# Swapping side chains in a minibinder against a transcriptional regulator

The target is a transcriptional regulator, or possibly one domain of it.

Target sequence: MELDKFKTMMNVRERMTYFLRFQRMAGSENQVTIDEEAWELVLPDQWNLSGEHEKAIREGLEIFAHDINKIENKRARKYFIIHYCYMRKKTVSECVEMAGTSSTSYHRYKQIAVLNFARIHQNGELEAYK

Starting binder sequence: MKELIIEKLKEETDVSDNLIKLIADVFVDAYDEKSKDEEQNKDIAIDMSFDYVFEKLEAEKNVSDIVEAYKVIADVVLEN

This is the structural model for those sequences.
Amino acid sequence: MELDKFKTMMNVRERMTYFLRFQRMAGSENQVTIDEEAWELVLPDQWNLSGEHEKAIREGLEIFAHDINKIENKRARKYFIIHYCYMRKKTVSECVEMAGTSSTSYHRYKQIAVLNFARIHQNGELEAYK
Amino acid sequence: MKELIIEKLKEETDVSDNLIKLIADVFVDAYDEKSKDEEQNKDIAIDMSFDYVFEKLEAEKNVSDIVEAYKVIADVVLEN
Repeated sequence: MELDKFKTMMNVRERMTYFLRFQRMAGSENQVTIDEEAWELVLPDQWNLSGEHEKAIREGLEIFAHDINKIENKRARKYFIIHYCYMRKKTVSECVEMAGTSSTSYHRYKQIAVLNFARIHQNGELEAYK
Repeated sequence: MKELIIEKLKEETDVSDNLIKLIADVFVDAYDEKSKDEEQNKDIAIDMSFDYVFEKLEAEKNVSDIVEAYKVIADVVLEN
């Protein structure tokens, strides 16, 4: 079976809307933050969340951070985080500028990261095949 | 290309006719420009164009519709 790159990338894009929803639901004391030197997601030291609903939010955020941090190429991981993990929406031009590279290079490494994340996340659940 | 994209979106998705036209308009305009710059990187030009459609049209309630449309659009562009 041959991987369908664009269907896979679209599955990732849709899944990443849940990261942002979980961040909003977790509240200001329970934010996953971004280490902008290492380009990794950083979990809070303690979660100020309890109850069954809050457990799902916490576990979801932990899974996202763990899986995103497994993207081995630092440039690819950086561009993934720039594109998907900031709470404040950015235009494509702002993302490319923040990345400090050409639009072509930004998108090339973002594709690498997205496909890597799709392979890692949830045992490849997001991977689509032709 | 735009007319084929609209036809395929109507056939293969439940996306509203109005949103289909908007997605096709924005995508084709962006792709015509980006494909000139990425002549041998069709995949990159498609991705750039998708990013501009999301930038212009995305709202939380329509993300799934835009995602489903892109899956169809990618097939059309790669086959032509």

All structures and binding effects described here are predicted by computation rather than measured in a laboratory.

## 1. F50W and L78Y

Binder F50, in helix 3, has no steady partner, while L78, in helix 4, rests against target F6. The F50W/L78Y mutant is predicted to bind far more weakly than the starting design, which remains the parent sequence. W50 reaches target M10 and Y78 still meets F6, but binder D47 loses its hydrogen bond to target Q111. The larger rings may disturb how the helices sit.

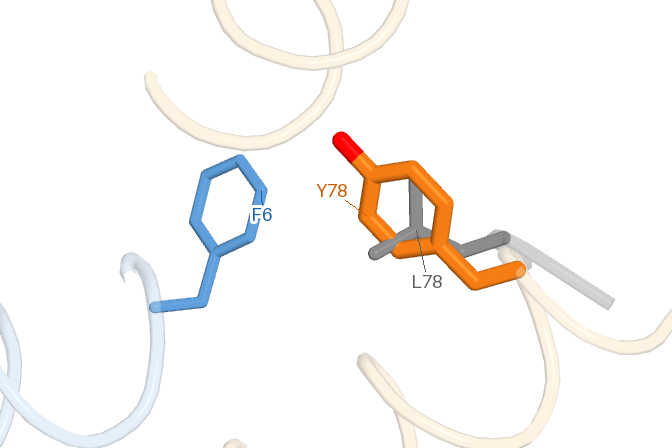
L78Y beside target F6, with the old side chain gray, the new one orange and target residues blue. Here and below, any dashes link polar atoms that lie close in one sampled model; some don't hold up in repeat predictions, and the text doesn't count them.

## 2. D43W, F54D and K71Y

Binder D43 forms a salt bridge with target K5, touches F6 and makes a backbone hydrogen bond to Q111. Binder F54 covers target M10 and R13, and binder K71 contacts target K7, M10 and N11. What these swaps do is sharply reduce predicted binding. No reliable bound arrangement emerges. Putting a carboxylate against hydrophobic M10 is one plausible cost.

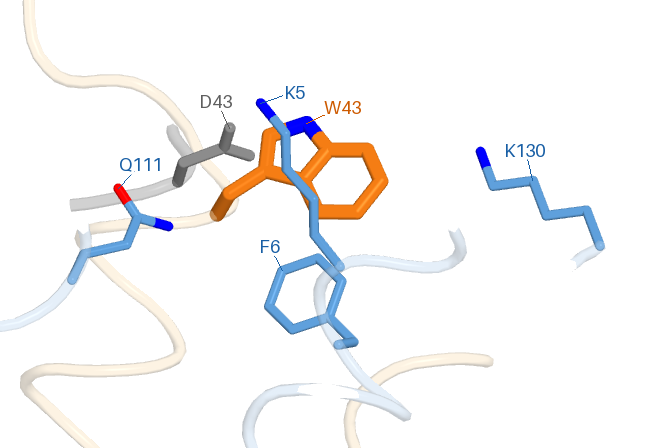
D43W with target K5, F6 and Q111.

## 3. D43A, I44H and Y52L

In binder helix 3, D43 pairs with target K5, I44 lies against target H107 and R108, and Y52 has no lasting contact. This mutant's predicted engagement with the target fades greatly. A43 retains only target F6, H44 only R108, and binder D47 lets go of target Q111. Losing both charge pairing and packing probably loosens this end of the helix.

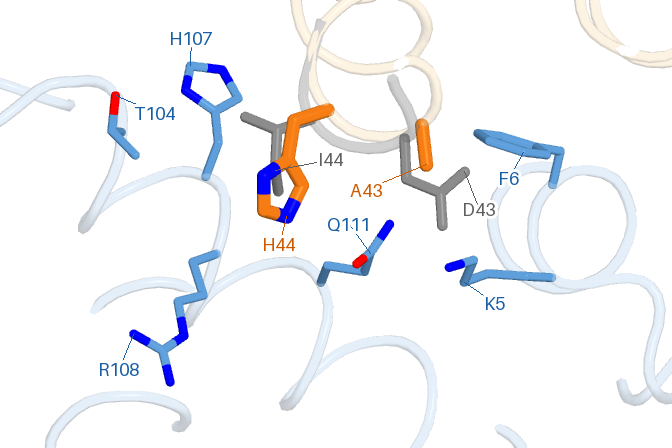
I44H and D43A with target K5, F6, H107, R108 and Q111.

## 4. E60P and S64E

The binder's loop residue E60 grazes target R21 and R24, while its S64 hydrogen-bonds to target E14. On this prediction, E60P with S64E would make binding much weaker. P60 has no steady partner, and E64 loses the hydrogen bond. Replacing a small hydroxyl group with a carboxylate beside acidic E14 likely brings repulsion, and proline may constrain the loop.

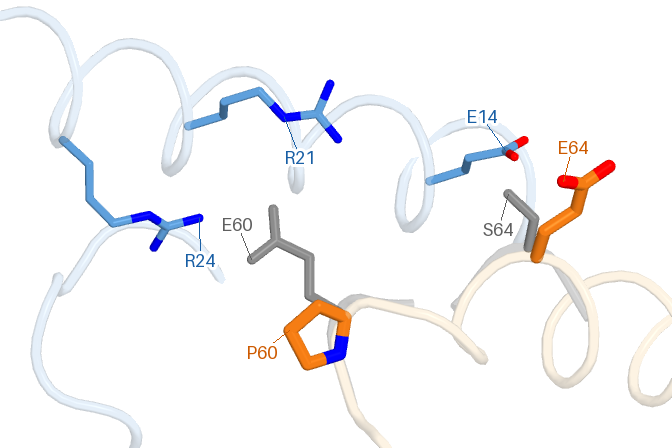
S64E and E60P with target E14, R21 and R24.

## 5. E38I, E55R and E60N

Binder E38 hydrogen-bonds to target T104, E55 touches target T91 and hydrogen-bonds to the V92 backbone, and E60 skims target R21 and R24. The computed outcome is a large loss of binding. I38 leaves T104, and N60 just reaches R21. R55 finds hydrogen bonds to target H83 and K90 but sits near target R13, where repulsion may outweigh them.

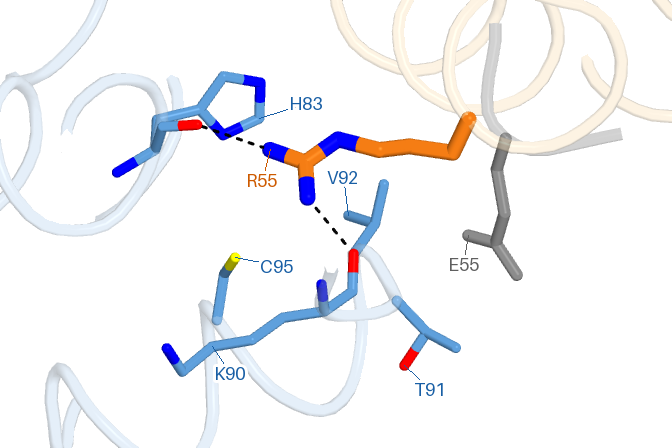
E55R with target H83, K90, T91 and V92.

## 6. D43L and F54E

Binder D43 pairs with target K5, and the F54 ring lies over target M10 and R13. The model estimates that D43L with F54E greatly diminishes binding. Binder E54 and D47 both gain salt bridges to R13, but position 54 leaves M10, and L43 keeps only target F6. The new charge pairs apparently cannot repay the lost contacts.

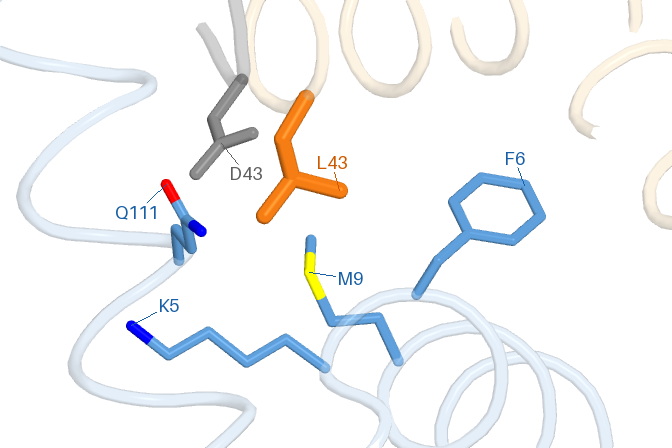
D43L with target K5, F6, M9 and Q111.

## 7. D47T and D51W

Both binder aspartates form salt bridges with target K110. D47 also hydrogen-bonds to target Q111, and D51 to target H83 and H107. With D47T and D51W, the binder is expected to bind far more weakly than the parent sequence. It cannot be placed on the target with confidence, probably because this polar cluster needs compact, negatively charged partners.

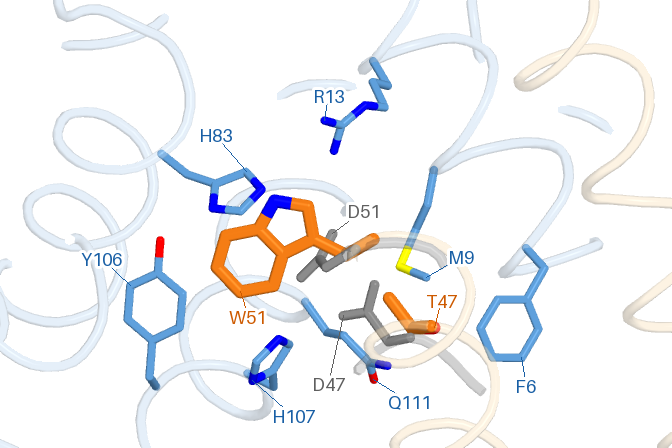
D51W and D47T laid onto the parent's pose, with target R13, H83, H107 and Q111.

## 8. D37N, E55D and A59D

The binder's loop residues D37 and A59 have no steady partners, whereas E55 meets target T91 and the V92 backbone. What these swaps do is boost predicted binding, and all three enter the parent sequence. D55 preserves the backbone hydrogen bond and adds packing against V92. The shorter acid may fit more snugly, although the loop swaps could also contribute.

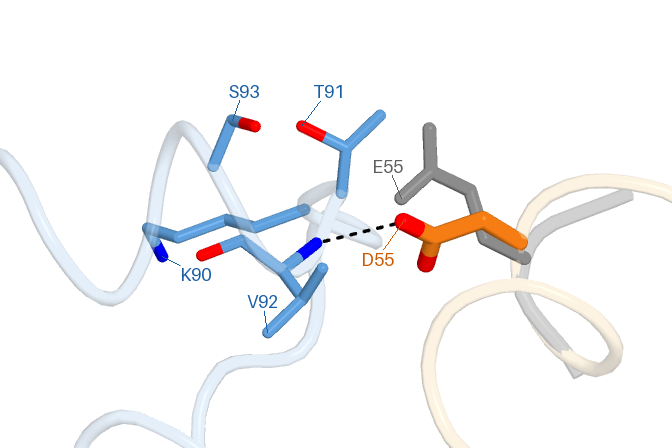
E55D with target K90, T91, V92 and S93.

## 9. D43Q and D51W

In the new parent, D43 pairs with target K5, while D51 pairs with target R13 and K110, touches V92 and hydrogen-bonds to H107. The mutant's modelled engagement falls steeply, leaving no dependable bound structure. Both mutants containing W51 share this fate, suggesting that a bulky, neutral indole suits the site poorly, though neither tests it alone.

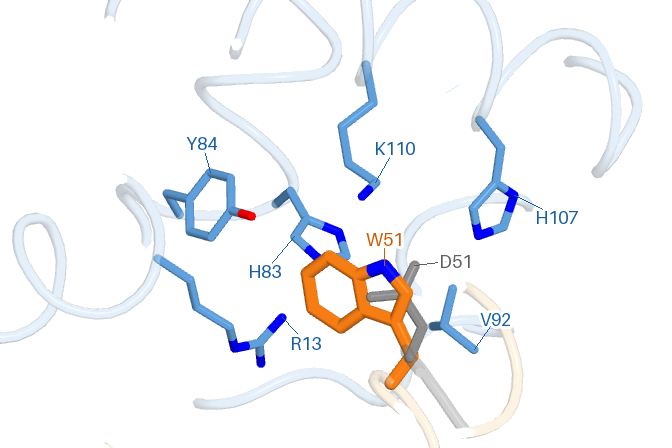
D51W laid onto the parent's pose, with target R13, H83, V92, H107 and K110.

## 10. D47A and E60K

Binder D47 engages target H107, K110 and Q111, while E60 brushes target R24. On this prediction, D47A with E60K would make binding far weaker. A47 only grazes target F6 and H107, and K60 has no stable contact. Removing D47's salt bridge and hydrogen bond is the likeliest cause, though a lysine near R24 may add to it.

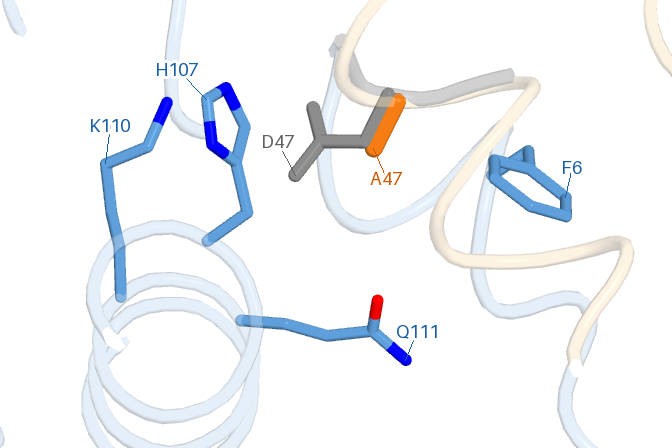
D47A with target F6, H107, K110 and Q111.

## 11. E7K and Y70L

Binder E7, in helix 1, makes no steady target contact, and Y70, in helix 4, leans on target M10. The predicted outcome is a large gain in binding, so both swaps join the parent sequence. L70 keeps M10, and binder F50 now reaches it too. The smaller leucine may let these hydrophobic groups settle together. Binder K7 stays off the interface, but an indirect contribution remains possible.

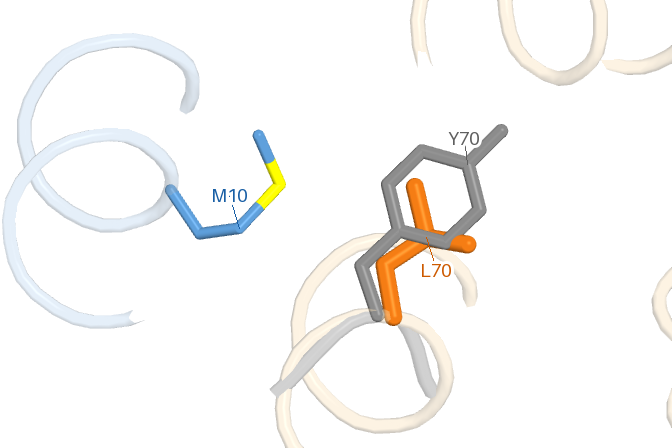
Y70L beside target M10.

## 12. I44M, D55E and L70Y

Binder I44 sits against target T104, H107 and R108, D55 against target T91 and V92, and L70 against target M10. The model estimates that I44M and the two reversions strongly diminish binding. M44 loses T104, and E55 loses the V92 packing. Y70 gains target F6 as binder F50 loses it, so tyrosine may compete with its neighbour for space.

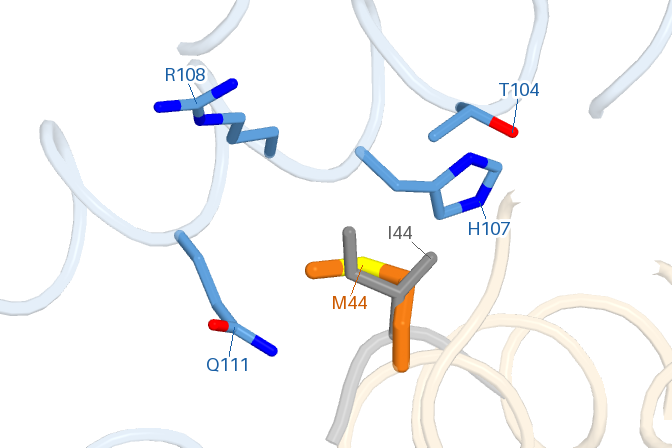
I44M with target T104, H107, R108 and Q111.

## 13. K10L and D59E

Neither binder K10, in helix 1, nor the loop residue D59 holds a steady target contact. The K10L/D59E mutant is predicted to bind about as strongly as the parent sequence, which is retained. The new side chains also stay clear of the target, which probably explains the tolerance.

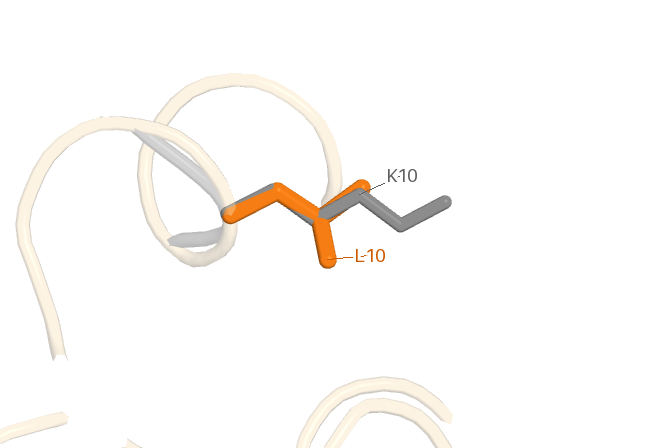
K10L, with no target residue close enough to be drawn.

## 14. D43Y and K71Y

Binder D43 touches target K5, F6 and Q111, while K71 lies along target K7 and M10 and hydrogen-bonds to N11. What the tyrosines do is cut predicted binding severely. These contacts survive, except for the salt bridge to K5. Every replacement of D43 accompanies a large predicted loss, suggesting that its charge matters, although other swaps are always present.

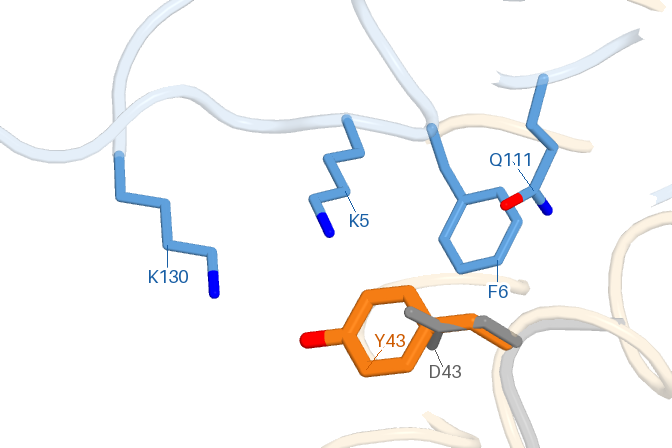
D43Y with target K5, F6 and Q111.

## 15. I46R, D55A and L70I

Binder I46 meets target F6, D55 holds target T91 and V92, and L70 covers target M10. This mutant's expected engagement drops sharply, and its placement on the target is uncertain. Arginine may be unwelcome beside F6, and alanine has no side-chain acceptor for the V92 backbone. Isoleucine's share cannot be separated.

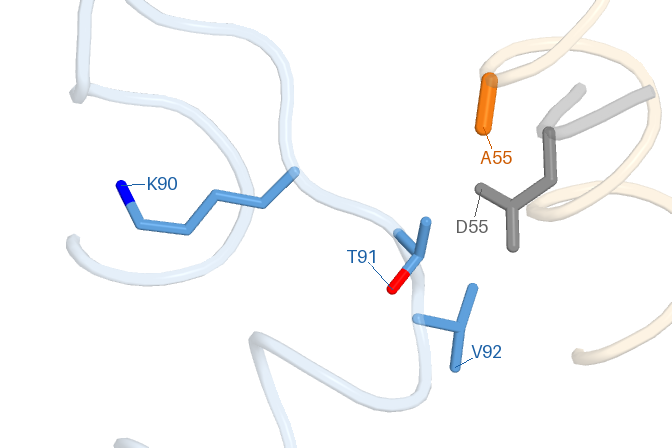
D55A with target K90, T91 and V92.

## 16. A45V, D55E and L70Y

Binder A45 has no regular partner, while D55 contacts target T91 and V92, and L70 target M10. On this prediction, the swaps would make binding much weaker. V45 adds no contact, E55 again gives up V92 packing, and Y70 occupies target F6 and M10 while binder F50 loses both. The resemblance to mutant 12 points toward the shared reversions.

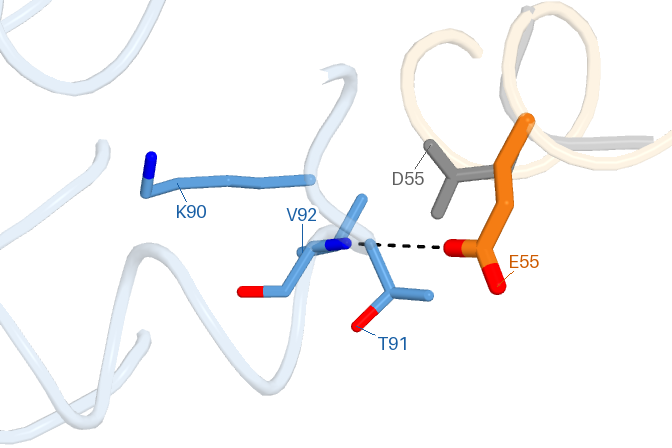
D55E with target K90, T91 and V92.

## 17. D55I and L70V

Binder D55 nestles against target T91 and V92 and hydrogen-bonds to the V92 backbone, while L70 touches target M10. The computed outcome is a loss of binding, milder than the other losses. I55 lies against target K89 and T91 without the hydrogen bond, and V70 still reaches M10. Nonpolar contact may only partly replace the aspartate's hold.

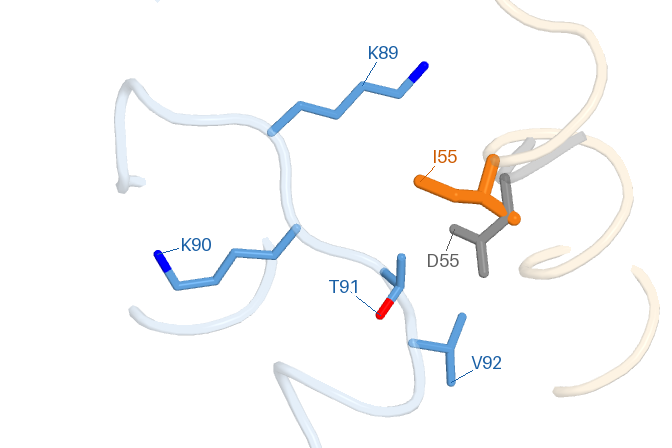
D55I with target K89, K90, T91 and V92.

## What the target wants from a binder

The best design is mutant 11, which carries E7K, D37N, E55D, A59D and Y70L and is predicted to bind far better than the start.

Final sequence: MKELIIKKLKEETDVSDNLIKLIADVFVDAYDEKSKNEEQNKDIAIDMSFDYVFDKLEDEKNVSDIVEALKVIADVVLEN

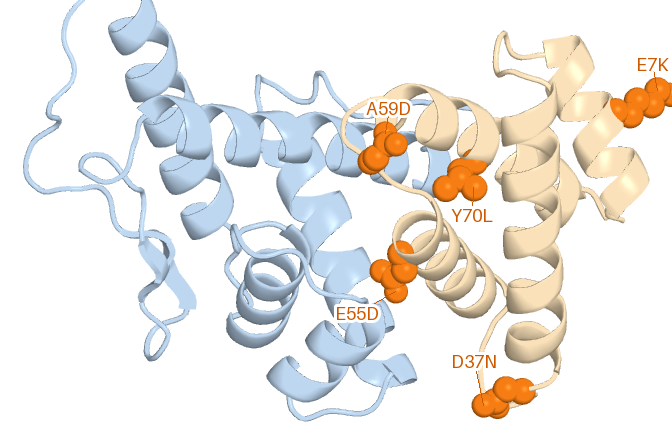
The final complex, with the target pale blue, the binder pale orange and side chains that differ from the start as orange spheres.

Binder helices 3 and 4 carry the interface. Because swaps always come in groups, preferences at single positions are inferences. The predictions favor short acids along helix 3: D43 for target K5, D47 and D51 for the polar cluster around target K110, and D55 for the backbone of target V92.

They also favor closely fitted hydrophobic cover for target F6 and M10, supplied by binder I46, F50, F54, V67, L70, A74 and L78, with leucine at 70 apparently leaving room for F50. Binder I44 and M48 cover target T104 and H107, and the small, polar S64 serves target E14.

The predictions disfavor removing the helix 3 aspartates, placing larger aromatics at binder positions 50, 51, 70 or 78, introducing charge at 46 or 54, and setting like charges beside target R13 or E14. A new contact seldom appears to pay when it displaces an established one.